Mutational analysis of a minibinder against a Treponema transposase

The target was an IS4 family transposase protein from Treponema, or possibly one domain of it. Its binding site was a largely hydrophobic surface of helices and adjoining loops, bordered by charged residues.

Target sequence: MSRGVSDKITYKPYNQGGQWLLPPSLDELVPQNHFVRIVSKTVDELEIEEAFARNTKGGGASRYNPVMLLKVMIYCYMTGIYSSRQIAKQCRENVNVMWLTGFQKPDFRTINTFRSEKLKDSIEEIFVSTVRLLNRKGYVSLEKYFVDGTKIYKIHLT

Starting sequence of the 86-residue minibinder: RRRRRRRERREFRELEREFEEESSEASSESDEILIIAFALVRLFFDAVDERSDDDDDDDEDEEELRSYLEFYRQLLRLFRRRRRRQ

Backbone model:
């Protein structure tokens, strides 16, 4: 008998250069249970579009959607990626981040400016929205907010 | 002096390391929103901390950093309590 049933090794098909008749969309490539989808949904539930809009001056070149940039920042932070250059790299290389951006690829300067200026300008409203979301989900109580006219929130553990 | 900000940065990073060690075992869907909240608070801290080291708004920035640090600590206590119930 030949060596074993066959001396030949059998591999699964492999074609790195193969073309698909209909390439998959990004939505098809991101599993329905992936954390990136929960990040996207949770950020949408913050309902912060107006907060960003109130702090934006008109004019100038078109801008990236600040809600989209926030989703990218949160997802990267969850995965231990904090520098603007590494976050921009994720936008170019990570299919889950590409799903968040809809193929847009902000560079590191855009990310720096978002964090230091755009996010900073709206940070109090976004923080309030975050605490309210945690309350709606049953994680925290809102009983002790607005001490001394500042937006300082105390959390009661449930 | 600006030594308070360095202390606050170190304290925040220490809490963050504790969370990262404890969350490496997280697998429950019910904790996902807490994990997102931790990332948000870290991002808020970074945004305020990245403001220029100019002196004019030191007290407001420091108070704001302190509040995010305290909120992060409270989230960590909540996260630990939920793990004990499992």
């Amino acid at each position: 008998m030949s060596r074993g049933v066959s001396d030949k090794i059998t591999y699964k098909p492999y074609n790195q250069g193969g073309q698909w008749l209909l390439p998959p969309s990004l939505d098809e490539l991101v599993p329905q249970n992936h954390f990136v989808r929960i990040v996207s949904k949770t950020v949408d539930e913050l309902e912060i579009e107006e907060a960003f809009a109130r702090n934006t001056k008109g004019g100038g070149a078109s801008r990236y959607n600040p809600v989209m940039l926030l989703k990218v920042m949160i997802y990267c932070y969850m995965t231990g990626i904090y520098s603007s250059r590494q976050i921009a790299k994720q936008c170019r290389e990570n299919v889950n981040v590409m799903w968040l951006t809809g193929f847009q690829k902000p560079d590191f300067r855009t990310i720096n400016t978002f964090r230091s200026e755009k996010l900073k300008d709206s940070i109090e409203e976004i923080f309030v929205s975050t605490v309210r979301l945690l309350n709606r989900k049953g994680y925290v109580s809102l009983e002790k907010y607005f001490v001394d006219g500042t937006k300082i929130y105390k959390i009661h553990l449930t | 002096r600006r030594r308070r900000r360095r202390r606050e940065r170190r304290e925040f990073r220490e809490l963050e390391r504790e969370f990262e060690e404890e969350s490496s075992e997280a697998s429950s869907e019910s904790d996902e929103i807490l994990i997102i909240a931790f990332a948000l608070v870290r991002l808020f801290f970074d945004a305020v901390d990245e403001r220029s080291d100019d002196d004019d708004d030191d007290d407001e920035d420091e108070e704001e950093l302190r509040s995010y640090l305290e909120f992060y600590r409270q989230l960590l206590r909540l996260f630990r309590r939920r793990r004990r119930r499992q």

All structures, and all gains, losses and neutral effects, were computed rather than measured. Initially, the binder's second helix laid I36, L40, L43 and F44 across the site, while its third contributed Y68, F71 and L78. Each candidate was made from, and compared with, the best design so far, termed the template.

The I33K/R42K/E50D/F71W variant was predicted to bind far less tightly than the template, and could not be placed reliably. Binder I33 had touched target K137 and Y139, R42 had met Y77 and Y82, and E50 had paired with R115. A lysine beside K137, or a bulkier ring in F71's hydrophobic niche, may have been unfavorable.

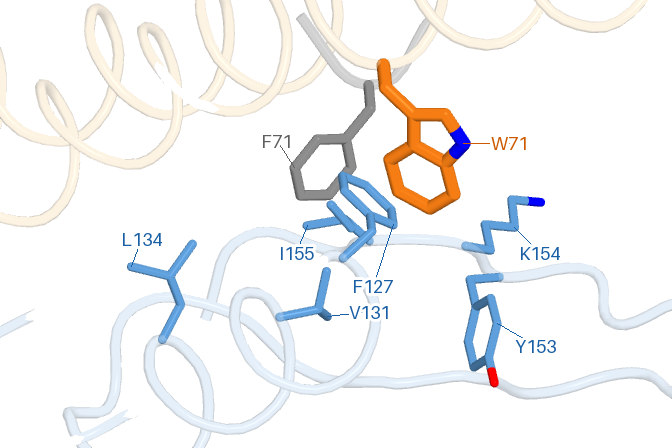
F71W, with the old side chain gray, the new one orange and target residues, including F127, V131, L134 and I155, blue. Dashes in these pictures mark polar contacts in a single prediction; a bond that most other predictions lack is treated as absent in the text.

Carrying E63L/Y68F/L75A, the binder was severely impaired in predicted binding, with no dependable pose. Binder Y68 had rested on target I123 and F127, L75 had grazed L134 and I155, and E63 had lacked a steady partner. These contacts did not explain so large a loss.

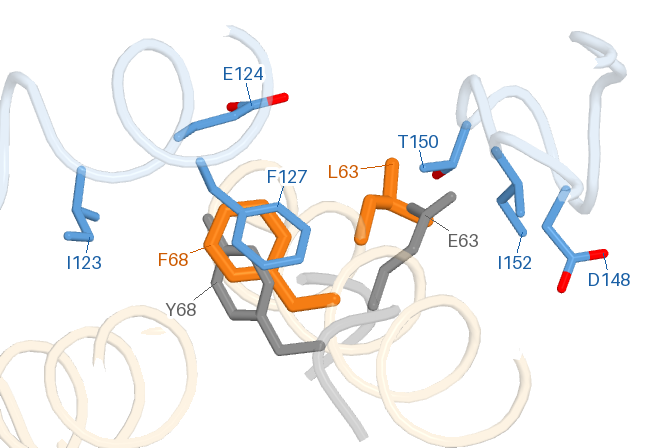
Y68F and E63L near target I123, E124, F127 and T150.

Introducing I36L/F44M/E50Y/L78A greatly decreased predicted affinity. Binder L36 exchanged target I38 for I74, and M44 kept its predecessor's partners. However, Y50 lost the salt bridge to target R115 and A78 scarcely reached Y139 and L157, possibly loosening both ends of the interface.

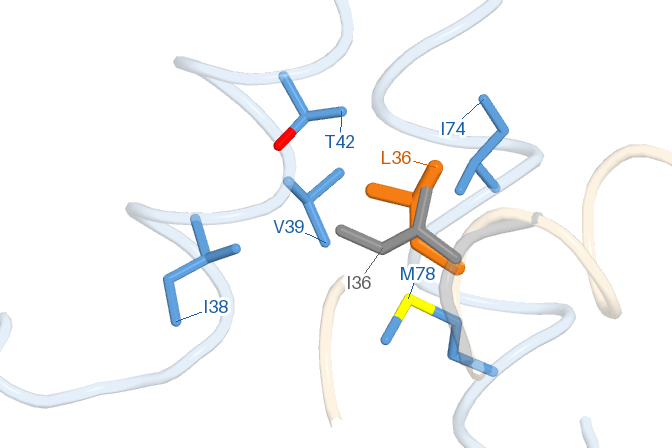
I36L among target I38, V39, T42, I74 and M78.

Swapped into the template, E32Y/I36T/E64Q boosted predicted binding and was carried forward. Binder Y32 offered target F35 and I38 an aromatic ring in place of a carboxylate, the smaller T36 retained T42, and Q64 removed a negative charge beside E124. Binder E29 also gained a salt bridge to target K41. Better packing and reduced repulsion may both have contributed.

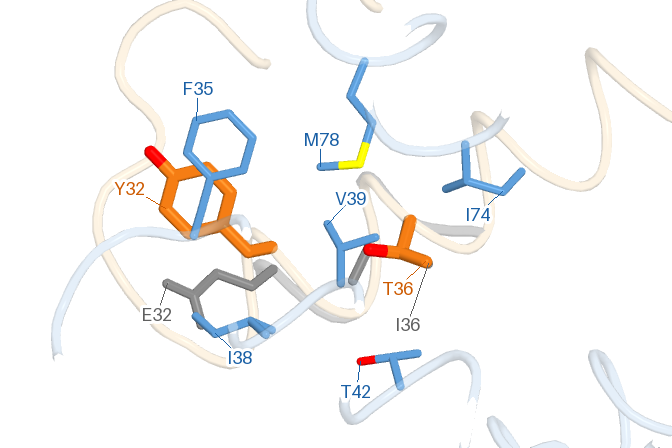
I36T and E32Y beside target F35, I38, T42 and M78.

The A37L/L76F/R82E variant was predicted to bind about as tightly as the template, which was retained. Binder L37 added target T42 and T130 to its L134 contact without evident benefit. F76 found no steady partner, and E82 lay against target Y139 as the arginine had.

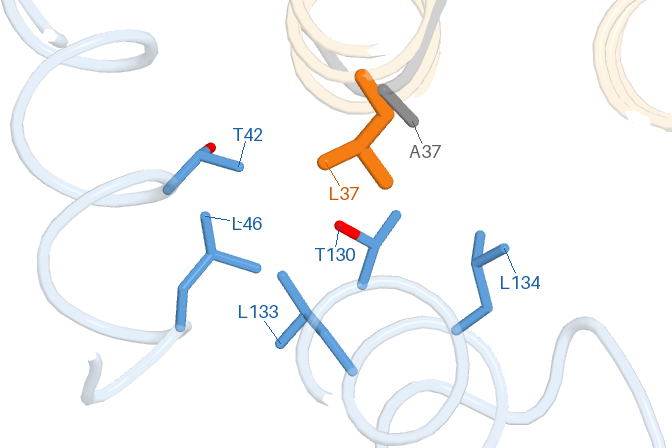
A37L among target T42, T130 and L134.

With E29V/T36N/A47E/E63L, computed binding was greatly impaired and the binder's placement became uncertain. The mutations removed the side chains that had paired with target K41 and hydrogen-bonded to T150, and altered the one touching T42. They also put an acid at binder position 47, near hydrophobic target I123, where shedding water could be costly.

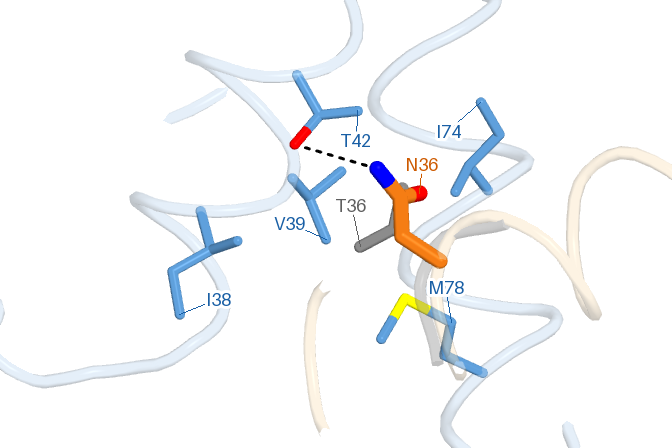
T36N near target V39, T42 and M78.

Introducing L34V/I35V/F71L decreased predicted affinity. Binder V35 still met target M78, but V34 largely withdrew from Y139, and L71 kept F127 and I155 while losing V131 and L134. The smaller side chains probably filled this surface less completely.

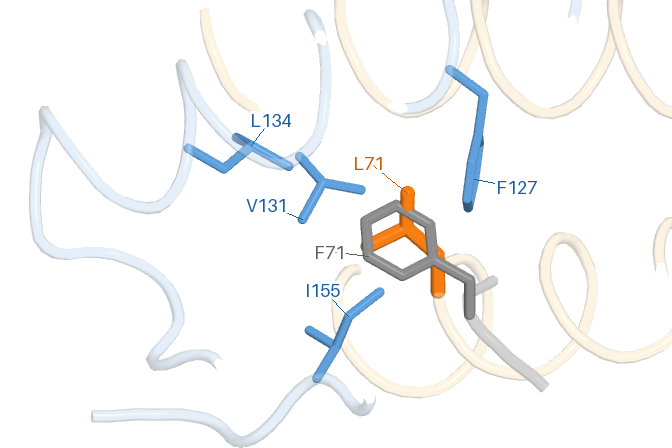
F71L against target F127, V131, L134 and I155.

Placed in the template, L34T/L43S/L78F/R85H impaired modelled binding. Binder L43 had touched target M73, I74, Y77 and L119, whereas the small, polar serine reached only Y77, suggesting a loss of hydrophobic burial. T34 also receded from target Y139 and H85 lost a marginal contact with T158, although F78 preserved the leucine's partners.

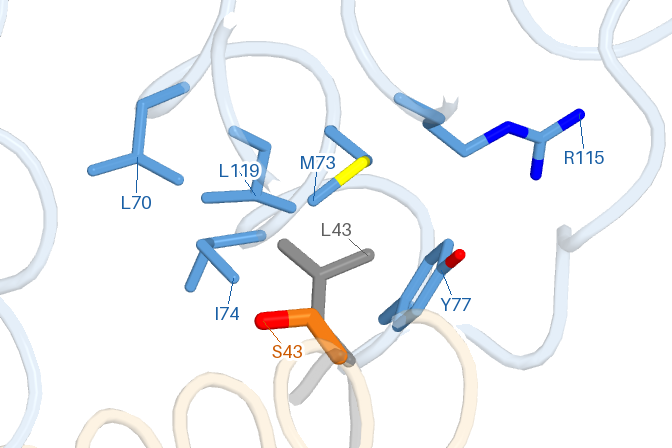
L43S among target M73, I74, Y77 and L119.

The L43I/A47V/R51S/R82E variant was predicted to bind more tightly and became the template. Binder A47 had only brushed the target, but V47 settled against L119, K120 and I123, while I43 held M73, I74 and Y77. S51 remained beside target K120 without arginine's positive charge, and E82 stayed on Y139. Fuller packing and less repulsion were plausible causes, though neither was isolated.

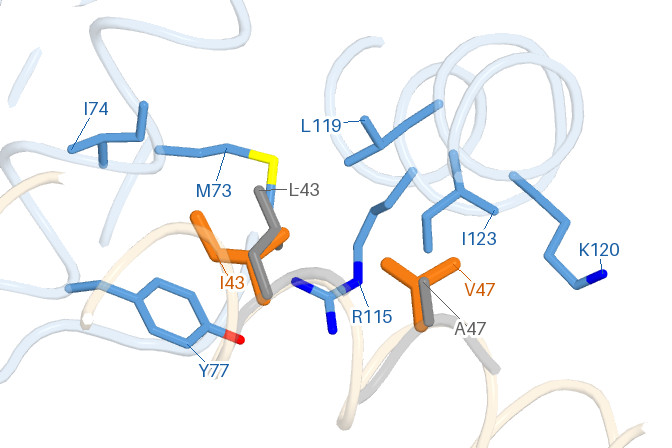
L43I and A47V with target M73, I74, Y77, L119, K120 and I123.

Carrying E29R/V47P/Y68F, the binder was much weaker in predicted binding. Binder R29 turned the salt bridge with target K41 into a meeting of like charges, while F68 stayed on F127. P47 lost the valine's contacts and may have distorted the helix, since the nearby bridge from binder E50 to target R115 also disappeared.

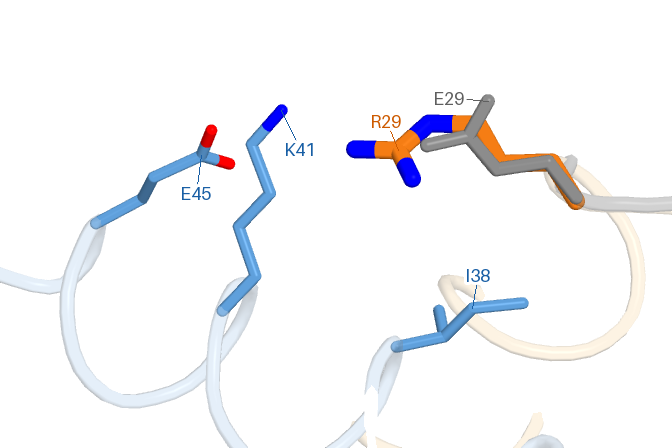
E29R near target I38, K41 and E45.

Introducing T36S/R42K/F44L/Q74L left predicted affinity essentially unchanged, and the template stood. Binder L44 preserved contact with target I123, I126 and F127, and K42 stayed against Y77 and Y82 but lost the hydrogen bond to the latter. S36 touched the target only lightly, while L74 traded a hydrogen bond to the I155 backbone for contact with L157. Small gains and losses may have cancelled.

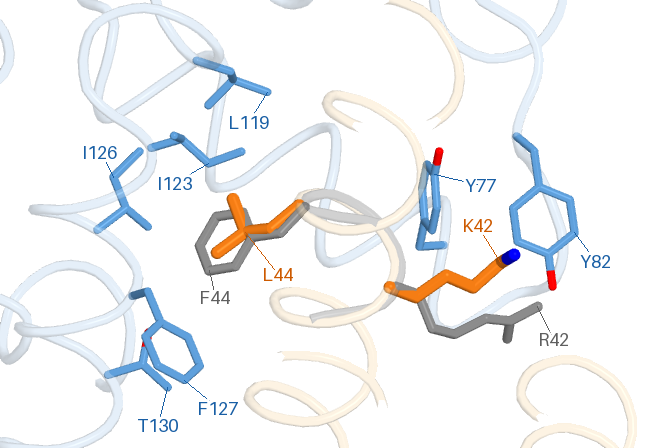
F44L and R42K with target Y77, Y82, I123, I126 and F127.

Swapped into the template, L34M/F44N/E50D did not appreciably alter computed binding and was not kept. Binder M34 still met target Y139, but N44 retained only I123 and D50 no longer reached R115. Neither the ring nor the salt bridge appeared essential here, perhaps because binder L40 and F71 gained packing.

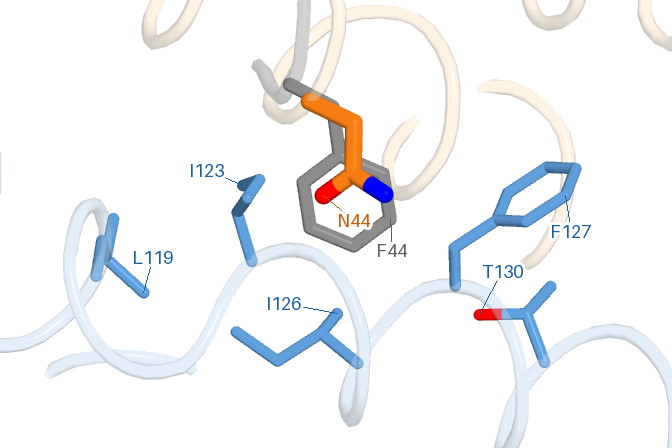
F44N near target I123, I126 and F127.

The F44D/L75Y/L78T variant was predicted to bind far less tightly, and yielded no reliable complex. Unlike asparagine, aspartate at binder position 44 would bring a full charge against hydrophobic target I123, I126 and F127. A bulky tyrosine near target L134, or a short threonine facing Y139 and L157, could also have contributed.

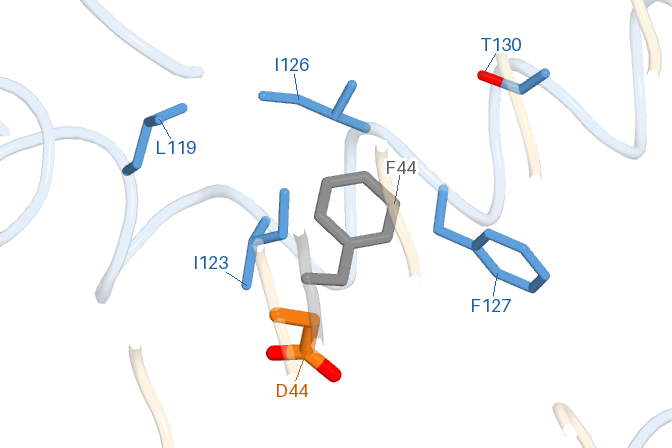
F44D near target I123, I126 and F127.

With I35D/D46Y/V47E/S51T, predicted binding was severely impaired. Binder E47 left the valine's partners for target R115, whose bridge to binder E50 vanished. D35 set a charge against target M78, Y46 lost the hydrogen bond to Y77, and T51 stayed on K120. Acids were probably poor replacements for the two aliphatic residues.

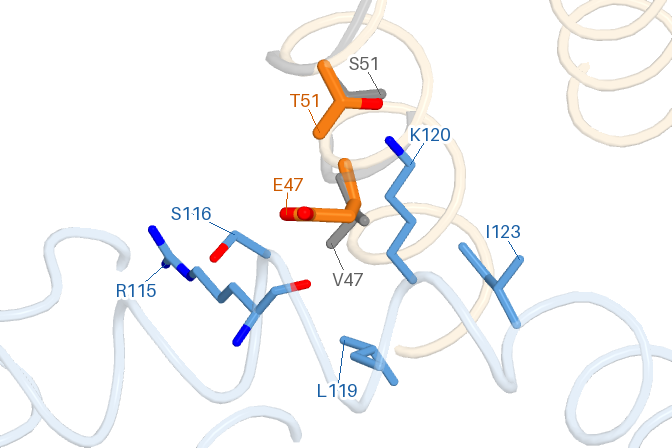
V47E and S51T beside target R115, L119, K120 and I123.

Introducing A37L/A39F/Y68W/L75M decreased predicted affinity, although each new side chain made fuller contact. Binder F39 pressed against target Y77 and M78, while binder R42 lost its hold on Y82 and Q64 its hydrogen bond to E124. Because A37L had been tolerated earlier, crowding by the other replacements, or by the combination, seemed likelier.

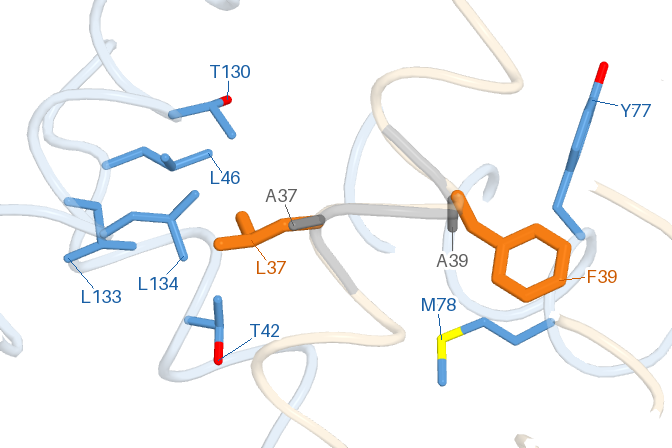
A37L and A39F with target T42, Y77, M78, T130 and L134.

Placed in the template, E29N/S30G/A37V/I43K weakened modelled binding. Binder K43 lost target M73 and brought a positive charge near R115, while neighboring hydrogen bonds to Y77 and Y82 disappeared. N29 gave up the bridge to target K41, and G30 scarcely touched Y139. These losses apparently outweighed V37's added contact with target T130.

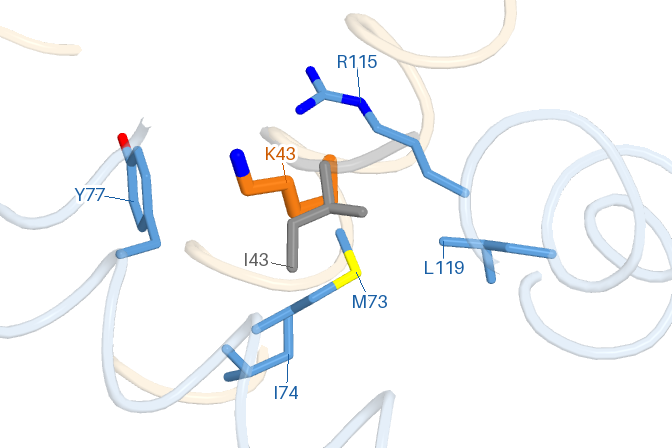
I43K among target M73, I74, Y77 and R115.

The L34I/F44M/Y68N/R85A variant was predicted to bind less tightly than the template. Binder M44 kept the phenylalanine's partners, but I34 and N68 only skimmed target Y139 and F127, respectively, and A85 lost the hydrogen bond to the T158 backbone. Poorer coverage of the two target rings may have mattered.

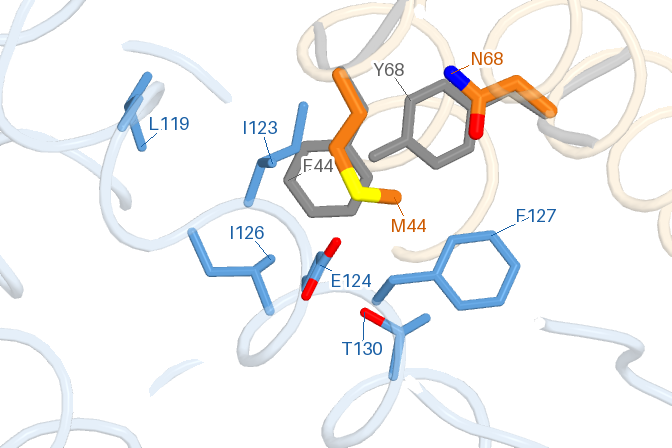
F44M and Y68N near target I123, I126 and F127.

The best design overall combined E32Y/I36T/E64Q with L43I/A47V/R51S/R82E and was predicted to bind more tightly than the starting binder.

Final sequence: RRRRRRRERREFRELEREFEEESSEASSESDYILITAFALVRIFFDVVDESSDDDDDDDEDEEQLRSYLEFYRQLLRLFRRERRRQ

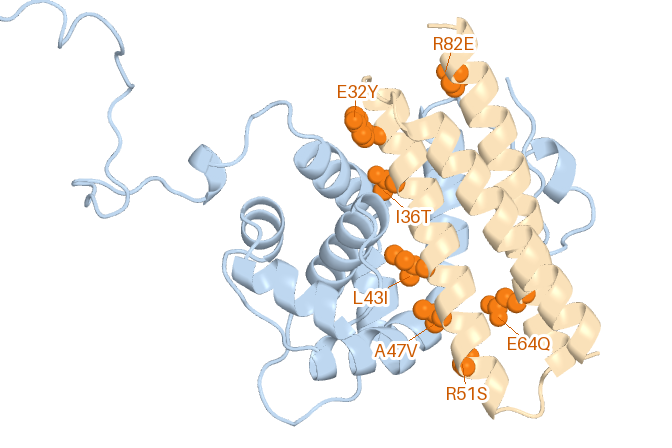
The final complex, with the target pale blue, the binder pale orange and side chains differing from the start as orange spheres.

Taken together, the predictions favored a hydrophobic center of well-fitted side chains, although mutations were always combined and individual roles remained inferences. On the binder's second helix, this meant aliphatic residues at 35, 40 and 43 against target L70, M73, I74, Y77 and M78, valine at 47 against L119 and I123, and tyrosine at 32 with threonine at 36 near F35, I38 and T42. Binder Y68 and F71 covered target F127, while leucines at 34 and 78 covered Y139. At the rim, the favored design kept an acid at 29 facing target K41, neutral residues at 51 and 64 beside K120 and E124, and hydrogen bonds from R42 and D46 to Y82 and Y77. Binder position 44 accepted leucine or asparagine as well as phenylalanine. The predictions disfavored candidates with charges at 35, 43, 44 or 47, proline at 47, serine at 43, a large ring at 39, beta-branched residues at 34, or markedly smaller side chains at 68, 71 or 78.